# Shaping a minibinder against a DUF2383 domain

A tryptophan, with its broad indole ring, was the most distinctive residue of the site studied here. It belonged to a DUF2383 domain-containing protein from Bacillota, on a mostly helical surface that mixed greasy side chains with polar and charged ones. The binder was a 63-residue, three-helix miniprotein. All structures and binding changes described here were computed predictions, not experimental observations.

Target sequence: MNKTNTDCSVEMLNEIYQAASMGVDGSELLINKTEDCDFSDILHEYWNRYNDIKKEAASLLSQKGEVPKGARSGEKAGLWMGVQMNTLKDKTSSHMAEMLIQGCTMGIIKSEKHKKAYQHADQACYRLEDKFLALQKQQIEDMKKFLS

Starting binder: VPPRMSRYELFYLYQAALAAGDDDEAEELLEAFEEQVAEEGDETIRRALEVERILFRRRRRRR

The predicted pose of the binder on its target:
């Protein structure tokens, strides 16, 4: 079944919203667990940036008469990562950085999948996806600095 | 590794194998993922996988 431009945009925006939400939640969980002030500072930076993407996705959905869907798609992967973060035994910055890099890699994989899957979405959707992709790439580089 | 698994499924299963401590399975899945990405020529994902390979090696050394 071929999807309309609006349907592709709504689906893509919900995926972006969900991915950014996981970034917000993951950052917040680790902020509450880290004892490294430099690591905490960079987590707050990413918490803010993921929130900005989340809000922009919600805003674009609202312009189309939609409310963001909860974590229906991709929830299994996000739920598993959330469990790992909530039950964290190793609270070193290096271990947390490894977890975040893995999350960013999943995000990059999903972003490339979205671009192929949603070929008729609005231009604003692709711009927001690219913003999220750039953020994922940058976070990997920043987290590498904390690996020991 | 079953043929026709998506890149998303492969990476998800790789993460699950790491969490379960099944390093042999994790390496097998990572290799399958690396091969698929190399065939497809996706530079963005290839660069991310270089980092993942480093993390995998670090994990194995800690054992």
């Amino acid at each position: 079944m071929n999807k309309t431009n609006t349907d592709c945009s709504v689906e893509m925006l919900n995926e972006i919203y969900q991915a950014a939400s996981m970034g917000v939640d993951g950052s917040e969980l680790l902020i509450n667990k880290t004892e490294d002030c430099d690591f905490s500072d960079i987590l707050h930076e990413y918490w803010n940036r993921y929130n900005d993407i989340k809000k922009e996705a919600a805003s674009l959905l609202s312009q189309k008469g939609e409310v963001p869907k909860g974590a229906r798609s991709g929830e299994k992967a996000g739920l598993w990562m959330g469990v790992q973060m909530n039950t964290l035994k190793d609270k070193t910055s290096s271990h947390m950085a490894e977890m975040l890099i893995q999350g960013c890699t999943m995000g990059i994989i999903k972003s490339e999948k979205h671009k192929k899957a949603y070929q008729h979405a609005d231009q604003a959707c692709y711009r927001l996806e690219d913003k999220f992709l750039a953020l994922q790439k940058q976070q990997i580089e920043d987290m590498k600095k904390f690996l020991s | 590794v079953p043929p026709r698994m998506s890149r998303y499924e492969l990476f998800y299963l790789y993460q699950a194998a790491l969490a379960a401590g099944d390093d042999d399975e994790a390496e097998e899945l990572l290799e399958a993922f690396e091969e698929q990405v190399a065939e497809e020529g996706d530079e963005t994902i290839r660069r991310a996988l270089e980092v993942e390979r480093i993390l995998f090696r670090r994990r194995r050394r800690r054992r």

The binder's first helix lay against target Trp80, Met106 and Ile109, while its third ran from target Glu112 past Thr105 and Ile101 to Glu98. In each round, a script introduced one or more mutations into the template, meaning the best binder so far.

## Round 1: Tyr12Ile

Relative to the template, Tyr12Ile was predicted to bind about the same. In the binder's first helix, Tyr12 had rested against target Lys76, Ala77 and Met106, whereas the shorter isoleucine reached only Met106. The ring's extra reach apparently contributed little. The template kept its tyrosine.

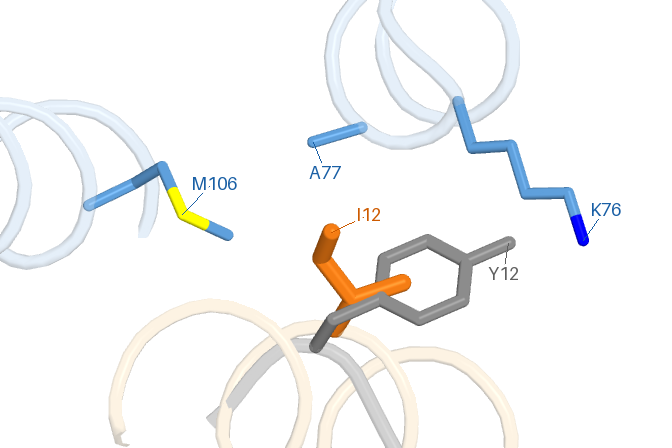
Tyr12Ile beside target Lys76, Ala77 and Met106, with the old side chain in gray, the new one in orange and target residues in blue. Throughout, dashed lines are the polar contacts of just the one model drawn; the text goes by what most predictions agree on, which may be fewer bonds.

## Round 2: Arg58Tyr

On this prediction, Arg58Tyr made binding weaker. From the third helix, binder Arg58 had formed a salt bridge with target Glu98 and hydrogen bonds to target Ser94 and the backbone of Ser148. The variant could not be placed reliably on the target, so its contacts were unknown. A rigid aromatic ring may have been awkward in this polar corner. Arginine stayed.

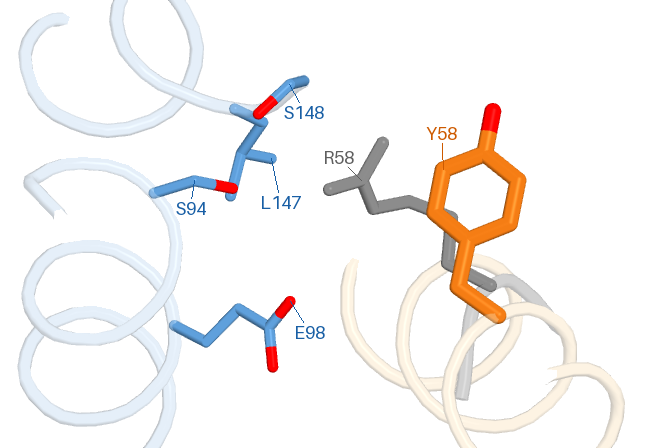
Arg58Tyr near target Ser94, Glu98, Leu147 and Ser148.

## Round 3: Glu52Ile

The takeaway for Glu52Ile was a large improvement in predicted binding. Binder Glu52, midway along the third helix, had lain against target Gln102 and Thr105, hydrogen bonding to the threonine. Isoleucine kept both neighbours without the hydrogen bond, and binder Phe11 gained contact with target Gln102.

Burying a carboxylate means stripping away its water, a cost that a hydrogen bond may not repay. Isoleucine plausibly covered the same surface without that penalty. This variant became the template.

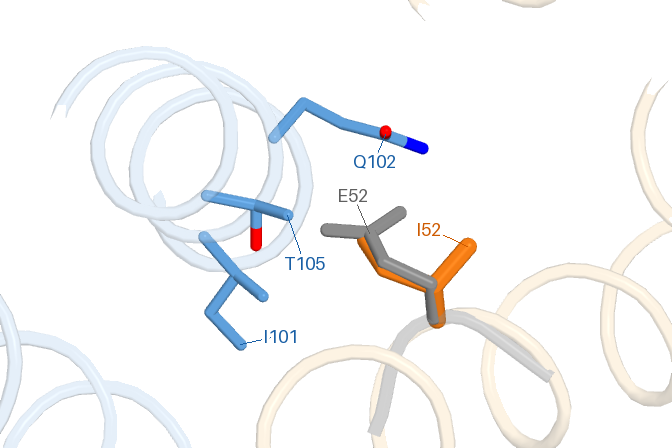
Glu52Ile beside target Ile101, Gln102 and Thr105.

## Round 4: Asp42Met

Compared with the new template, Asp42Met was predicted to bind worse. Binder Asp42 sat in the loop before the third helix, close to the like charge of target Glu112. Methionine removed that pairing and leaned on the glutamate. Elsewhere, binder Tyr12 gained contact with target Met106, while binder Val51 lost target Ile140.

Relieving the repulsion was not enough, perhaps because a greasy side chain suited this charged edge poorly. The mutation was dropped.

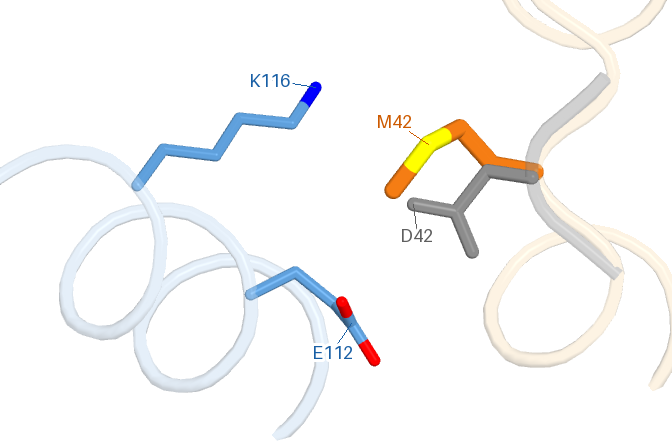
Asp42Met near target Glu112 and Lys116.

## Round 5: Leu18Met

Leu18Met was predicted to weaken binding. In the first helix, binder Leu18 had only grazed target Gln102, and methionine made no lasting contact with the target. So small a difference did not readily explain the result. Leucine was retained.

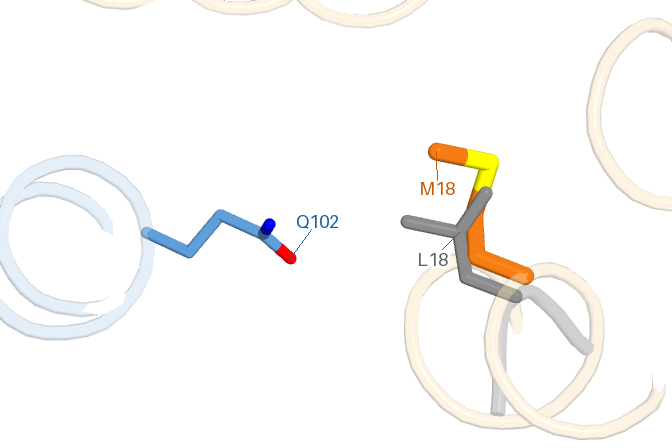
Leu18Met near target Gln102.

## Round 6: Ala19Gly, Asp42Glu and Val51Ala

With Ala19Gly, Asp42Glu and Val51Ala together, predicted binding deteriorated sharply. Binder Ala19 had touched target Trp80, a contact that glycine lost. In the third helix, binder Val51 had nestled against target Ile101, Ile140 and Lys144, which alanine merely brushed. Binder Glu42 did gain a salt bridge to target Lys116.

Thinner nonpolar packing, or glycine's tendency to loosen helices, may have outweighed that bridge, but the effects could not be separated. None of the mutations was kept.

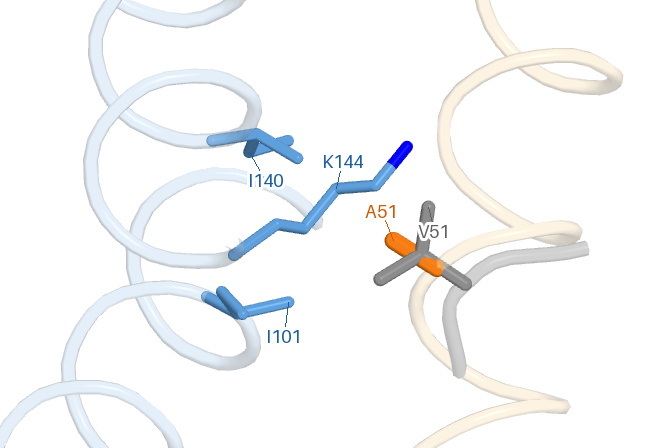
Val51Ala beside target Ile101, Ile140 and Lys144.

## Round 7: Phe11Asn

Relative to the template, Phe11Asn was expected to bind far worse. The ring of binder Phe11 had extended from the first helix across target Gln102, Thr105, Met106 and Ile109. With asparagine there, no dependable arrangement of the complex emerged. A small polar amide could hardly cover this largely nonpolar patch, which suggested that the ring was an anchor. Phenylalanine stayed.

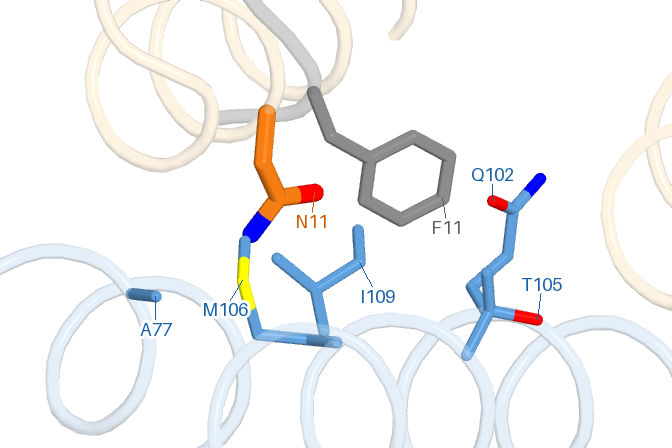
Phe11Asn, with the variant laid onto the template's pose, near target Gln102, Thr105, Met106 and Ile109.

## Round 8: Thr44Asn

On this prediction, Thr44Asn made binding stronger. Near the start of the third helix, binder Thr44 had simply rested on target Lys137. Asparagine preserved that contact and hydrogen bonded to both target Glu112 and Lys137, while binder Ala48 settled against target Thr105.

An amide both donates and accepts hydrogen bonds, which likely suited a spot between an acid and a base. The variant became the template.

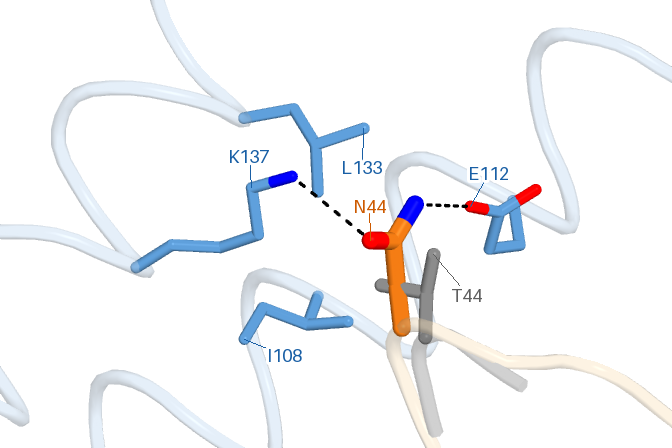
Thr44Asn among target Ile108, Glu112, Leu133 and Lys137.

## Round 9: Leu55Lys

The takeaway for Leu55Lys was a steep fall in predicted binding. Binder Leu55, in the third helix, had fitted against target Glu98, Ile101 and Leu147. The lysine variant had no trustworthy bound position. Although the glutamate might have seemed a natural partner, lysine probably brought its charge into a spot that needed nonpolar packing. It was discarded.

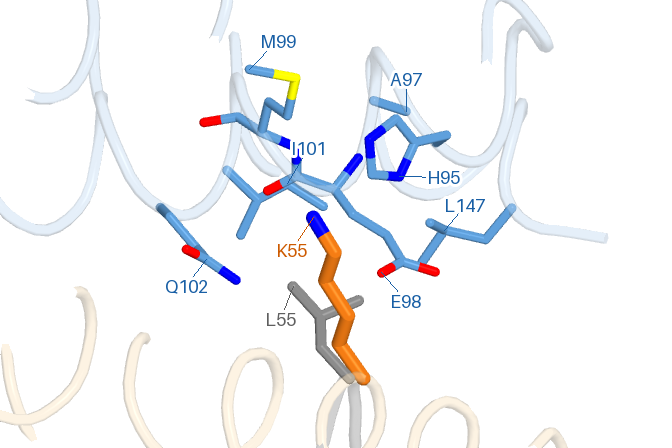
Leu55Lys, with the variant overlaid on the template's pose, near target Glu98, Ile101, Gln102 and Leu147.

## Round 10: Ala19Leu, Phe33Tyr and Val51Leu

Against the template, the combination of Ala19Leu, Phe33Tyr and Val51Leu was predicted to bind much worse. Binder Leu19 lost alanine's contact with target Trp80. In the second helix, binder Tyr33 touched target Ile109 as phenylalanine had. Binder Leu51 kept target Ile101 and Lys144 but lost Ile140.

The binder also shifted on the target, and its Phe11 parted from target Gln102. Every new side chain was larger, so crowding was plausible, though no single mutation could be blamed. The template stood.

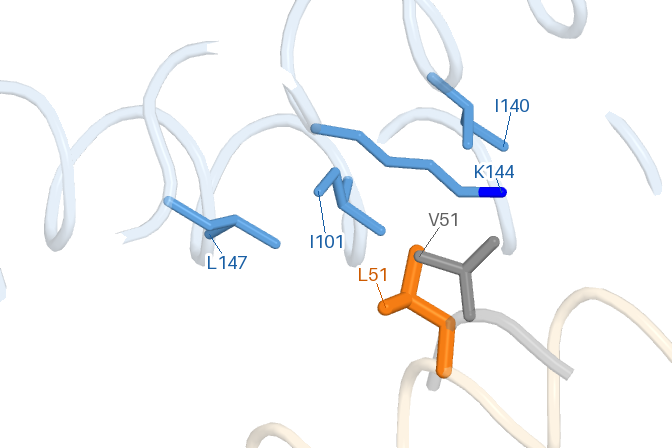
Val51Leu beside target Ile101, Ile140, Lys144 and Leu147.

## Round 11: Leu55Ile

Leu55Ile was predicted to make little difference to binding. The binder's isoleucine still met target Glu98 and Ile101, though it no longer reached Leu147. Set beside the lysine result, this suggested that nonpolar character mattered more here than exact branching. Leucine remained.

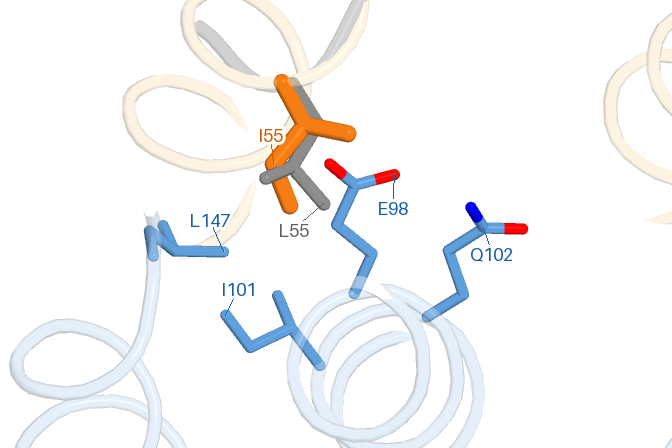
Leu55Ile beside target Glu98, Ile101, Gln102 and Leu147.

## Round 12: Asn44Arg

With Asn44Arg, predicted binding deteriorated greatly. Binder Asn44 had hydrogen bonded to target Glu112 and Lys137, whereas arginine only skimmed them and target Ile108. Binder Gln15 gained a hydrogen bond to the backbone of target Gln102, but binder Tyr12 and Ala19 lost target Ala77 and Trp80, respectively.

Arginine may have been too long for a place that accommodated threonine and asparagine, and its charge was a poor match for the target's lysine. It was not adopted.

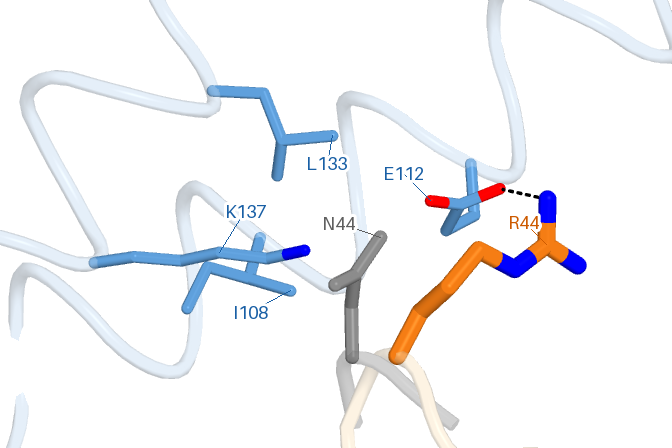
Asn44Arg among target Ile108, Glu112, Leu133 and Lys137.

## Round 13: Arg58Asn

Relative to the template, Arg58Asn was expected to bind about equally well. The binder's asparagine held no steady contact, giving up arginine's salt bridge to target Glu98 and its hydrogen bonds to target Ser94 and Ser148.

Exposed polar interactions compete with water and can be worth less than they appear. Tyrosine's poorer result in round 2 therefore more likely reflected the ring itself than the loss of arginine. The template kept Arg58.

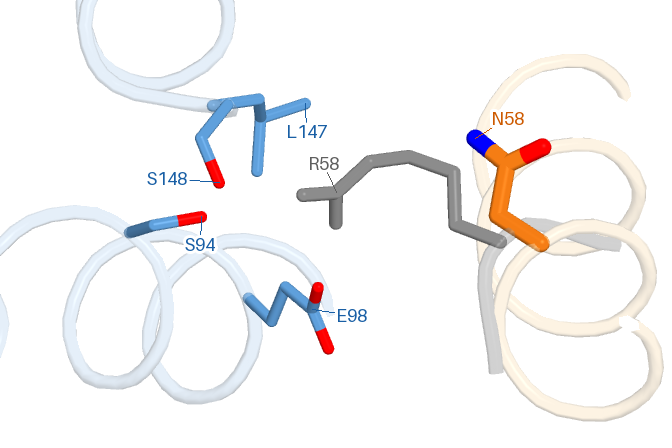
Arg58Asn near target Ser94, Glu98, Leu147 and Ser148.

## Round 14: Phe33Leu, Asn44Thr and Arg59His

On this prediction, Phe33Leu, Asn44Thr and Arg59His together made binding stronger. Binder Leu33 lost phenylalanine's contact with target Ile109. Binder Thr44 rested on target Lys137 without asparagine's hydrogen bonds, and position 59, in the third helix, engaged the target with neither side chain. Binder Tyr12, Ala19 and Ala48 also lost contact with target Ala77, Trp80 and Thr105, respectively.

These losses did not explain the gain, and no mutation could be credited alone. In particular, the result did not overturn asparagine's advantage when tested by itself in round 8. The whole set entered the template.

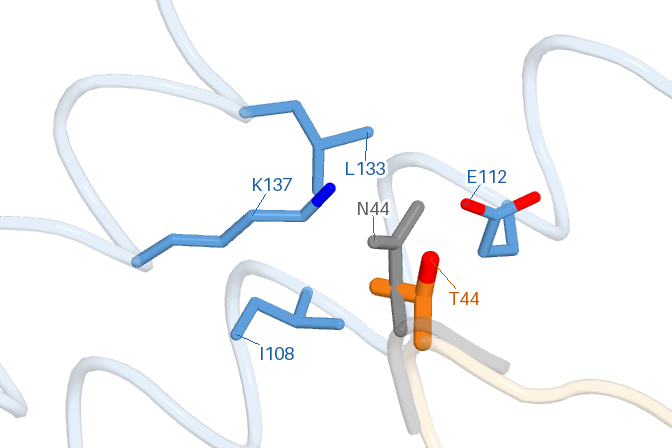
Asn44Thr among target Ile108, Glu112, Leu133 and Lys137.

## Round 15: Arg7Phe, Ile45Val and Val51Gln

The takeaway for Arg7Phe, Ile45Val and Val51Gln was a large drop in predicted binding. In the first helix, binder Arg7 had sat near the like charge of target Lys116; phenylalanine instead lay on target Met106, Ile109 and Lys113. In the third, binder Val45 kept target Ile109 but lost Glu112, and binder Gln51 traded valine's packing for a hydrogen bond to target Lys144.

Binder Glu40 and Asp42 gained salt bridges to target Lys113 and Lys116, respectively, but binder Phe11 lost target Thr105 and Ile109. Gains at the rim seemingly could not offset a disturbed centre, whichever mutation was responsible. The set was rejected.

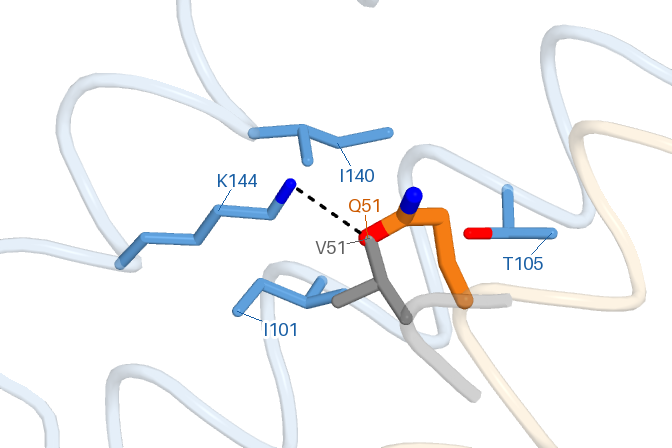
Val51Gln near target Ile101, Thr105, Ile140 and Lys144.

## Round 16: Gln15Ile, Leu55Phe and Arg58Gln

Compared with the template, the variant carrying Gln15Ile, Leu55Phe and Arg58Gln was predicted to bind far worse. In the first helix, binder Gln15 had lain against target Trp80, with a backbone hydrogen bond as well; isoleucine met target Met81 and Gln102 instead. Binder Phe55 kept target Glu98 and Ile101 but exchanged Leu147 for Gln102, and binder Gln58 lost arginine's polar contacts.

The binder moved, and its Phe11 again left target Thr105 and Ile109. That displacement may have mattered most, though its cause was not isolated. The template was unchanged.

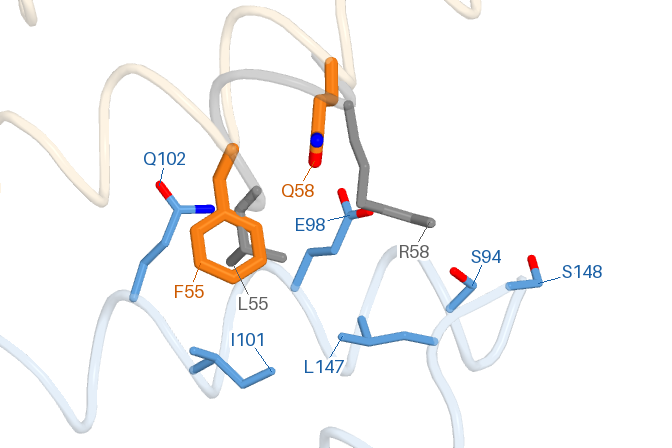
Leu55Phe and Arg58Gln near target Ser94, Glu98, Ile101, Gln102, Leu147 and Ser148.

## What the target wanted

The best design came from round 14. It carried Phe33Leu, Glu52Ile and Arg59His, with position 44 back at threonine, and was predicted to bind far better than the starting binder.

Final binder: VPPRMSRYELFYLYQAALAAGDDDEAEELLEALEEQVAEEGDETIRRALEVIRILFRRHRRRR

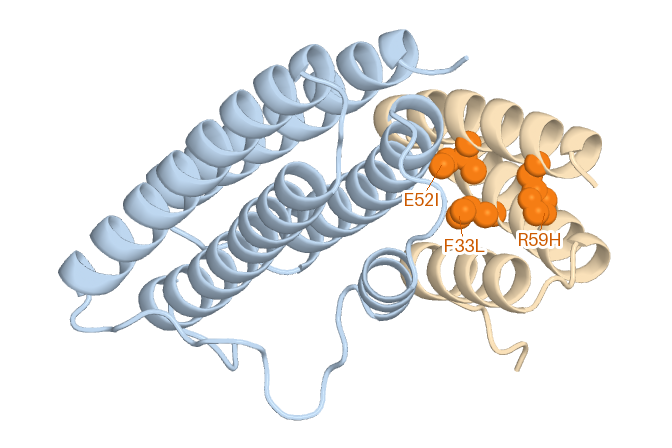
The final complex, with the target in pale blue, the binder in pale orange and side chains that differed from the start as orange spheres.

The predictions favored a nonpolar centre: binder Phe11 over target Thr105, Met106 and Ile109, binder Ile52 against target Gln102 and Thr105, and leucine or isoleucine at binder position 55 against target Ile101. Binder Val51, facing target Ile101, Ile140 and Lys144, and binder Gln15, on target Trp80, also seemed worth keeping, although they were only ever replaced alongside other mutations.

At the edges, the predictions favored a compact polar side chain at binder position 44, between target Glu112 and Lys137, and tolerated isoleucine at 12 and asparagine at 58. They argued against charge at binder positions 52 and 55, a small polar residue at 11, arginine at 44, tyrosine at 58 and methionine at 18 or 42. They gave no support to trading central packing for salt bridges at the rim.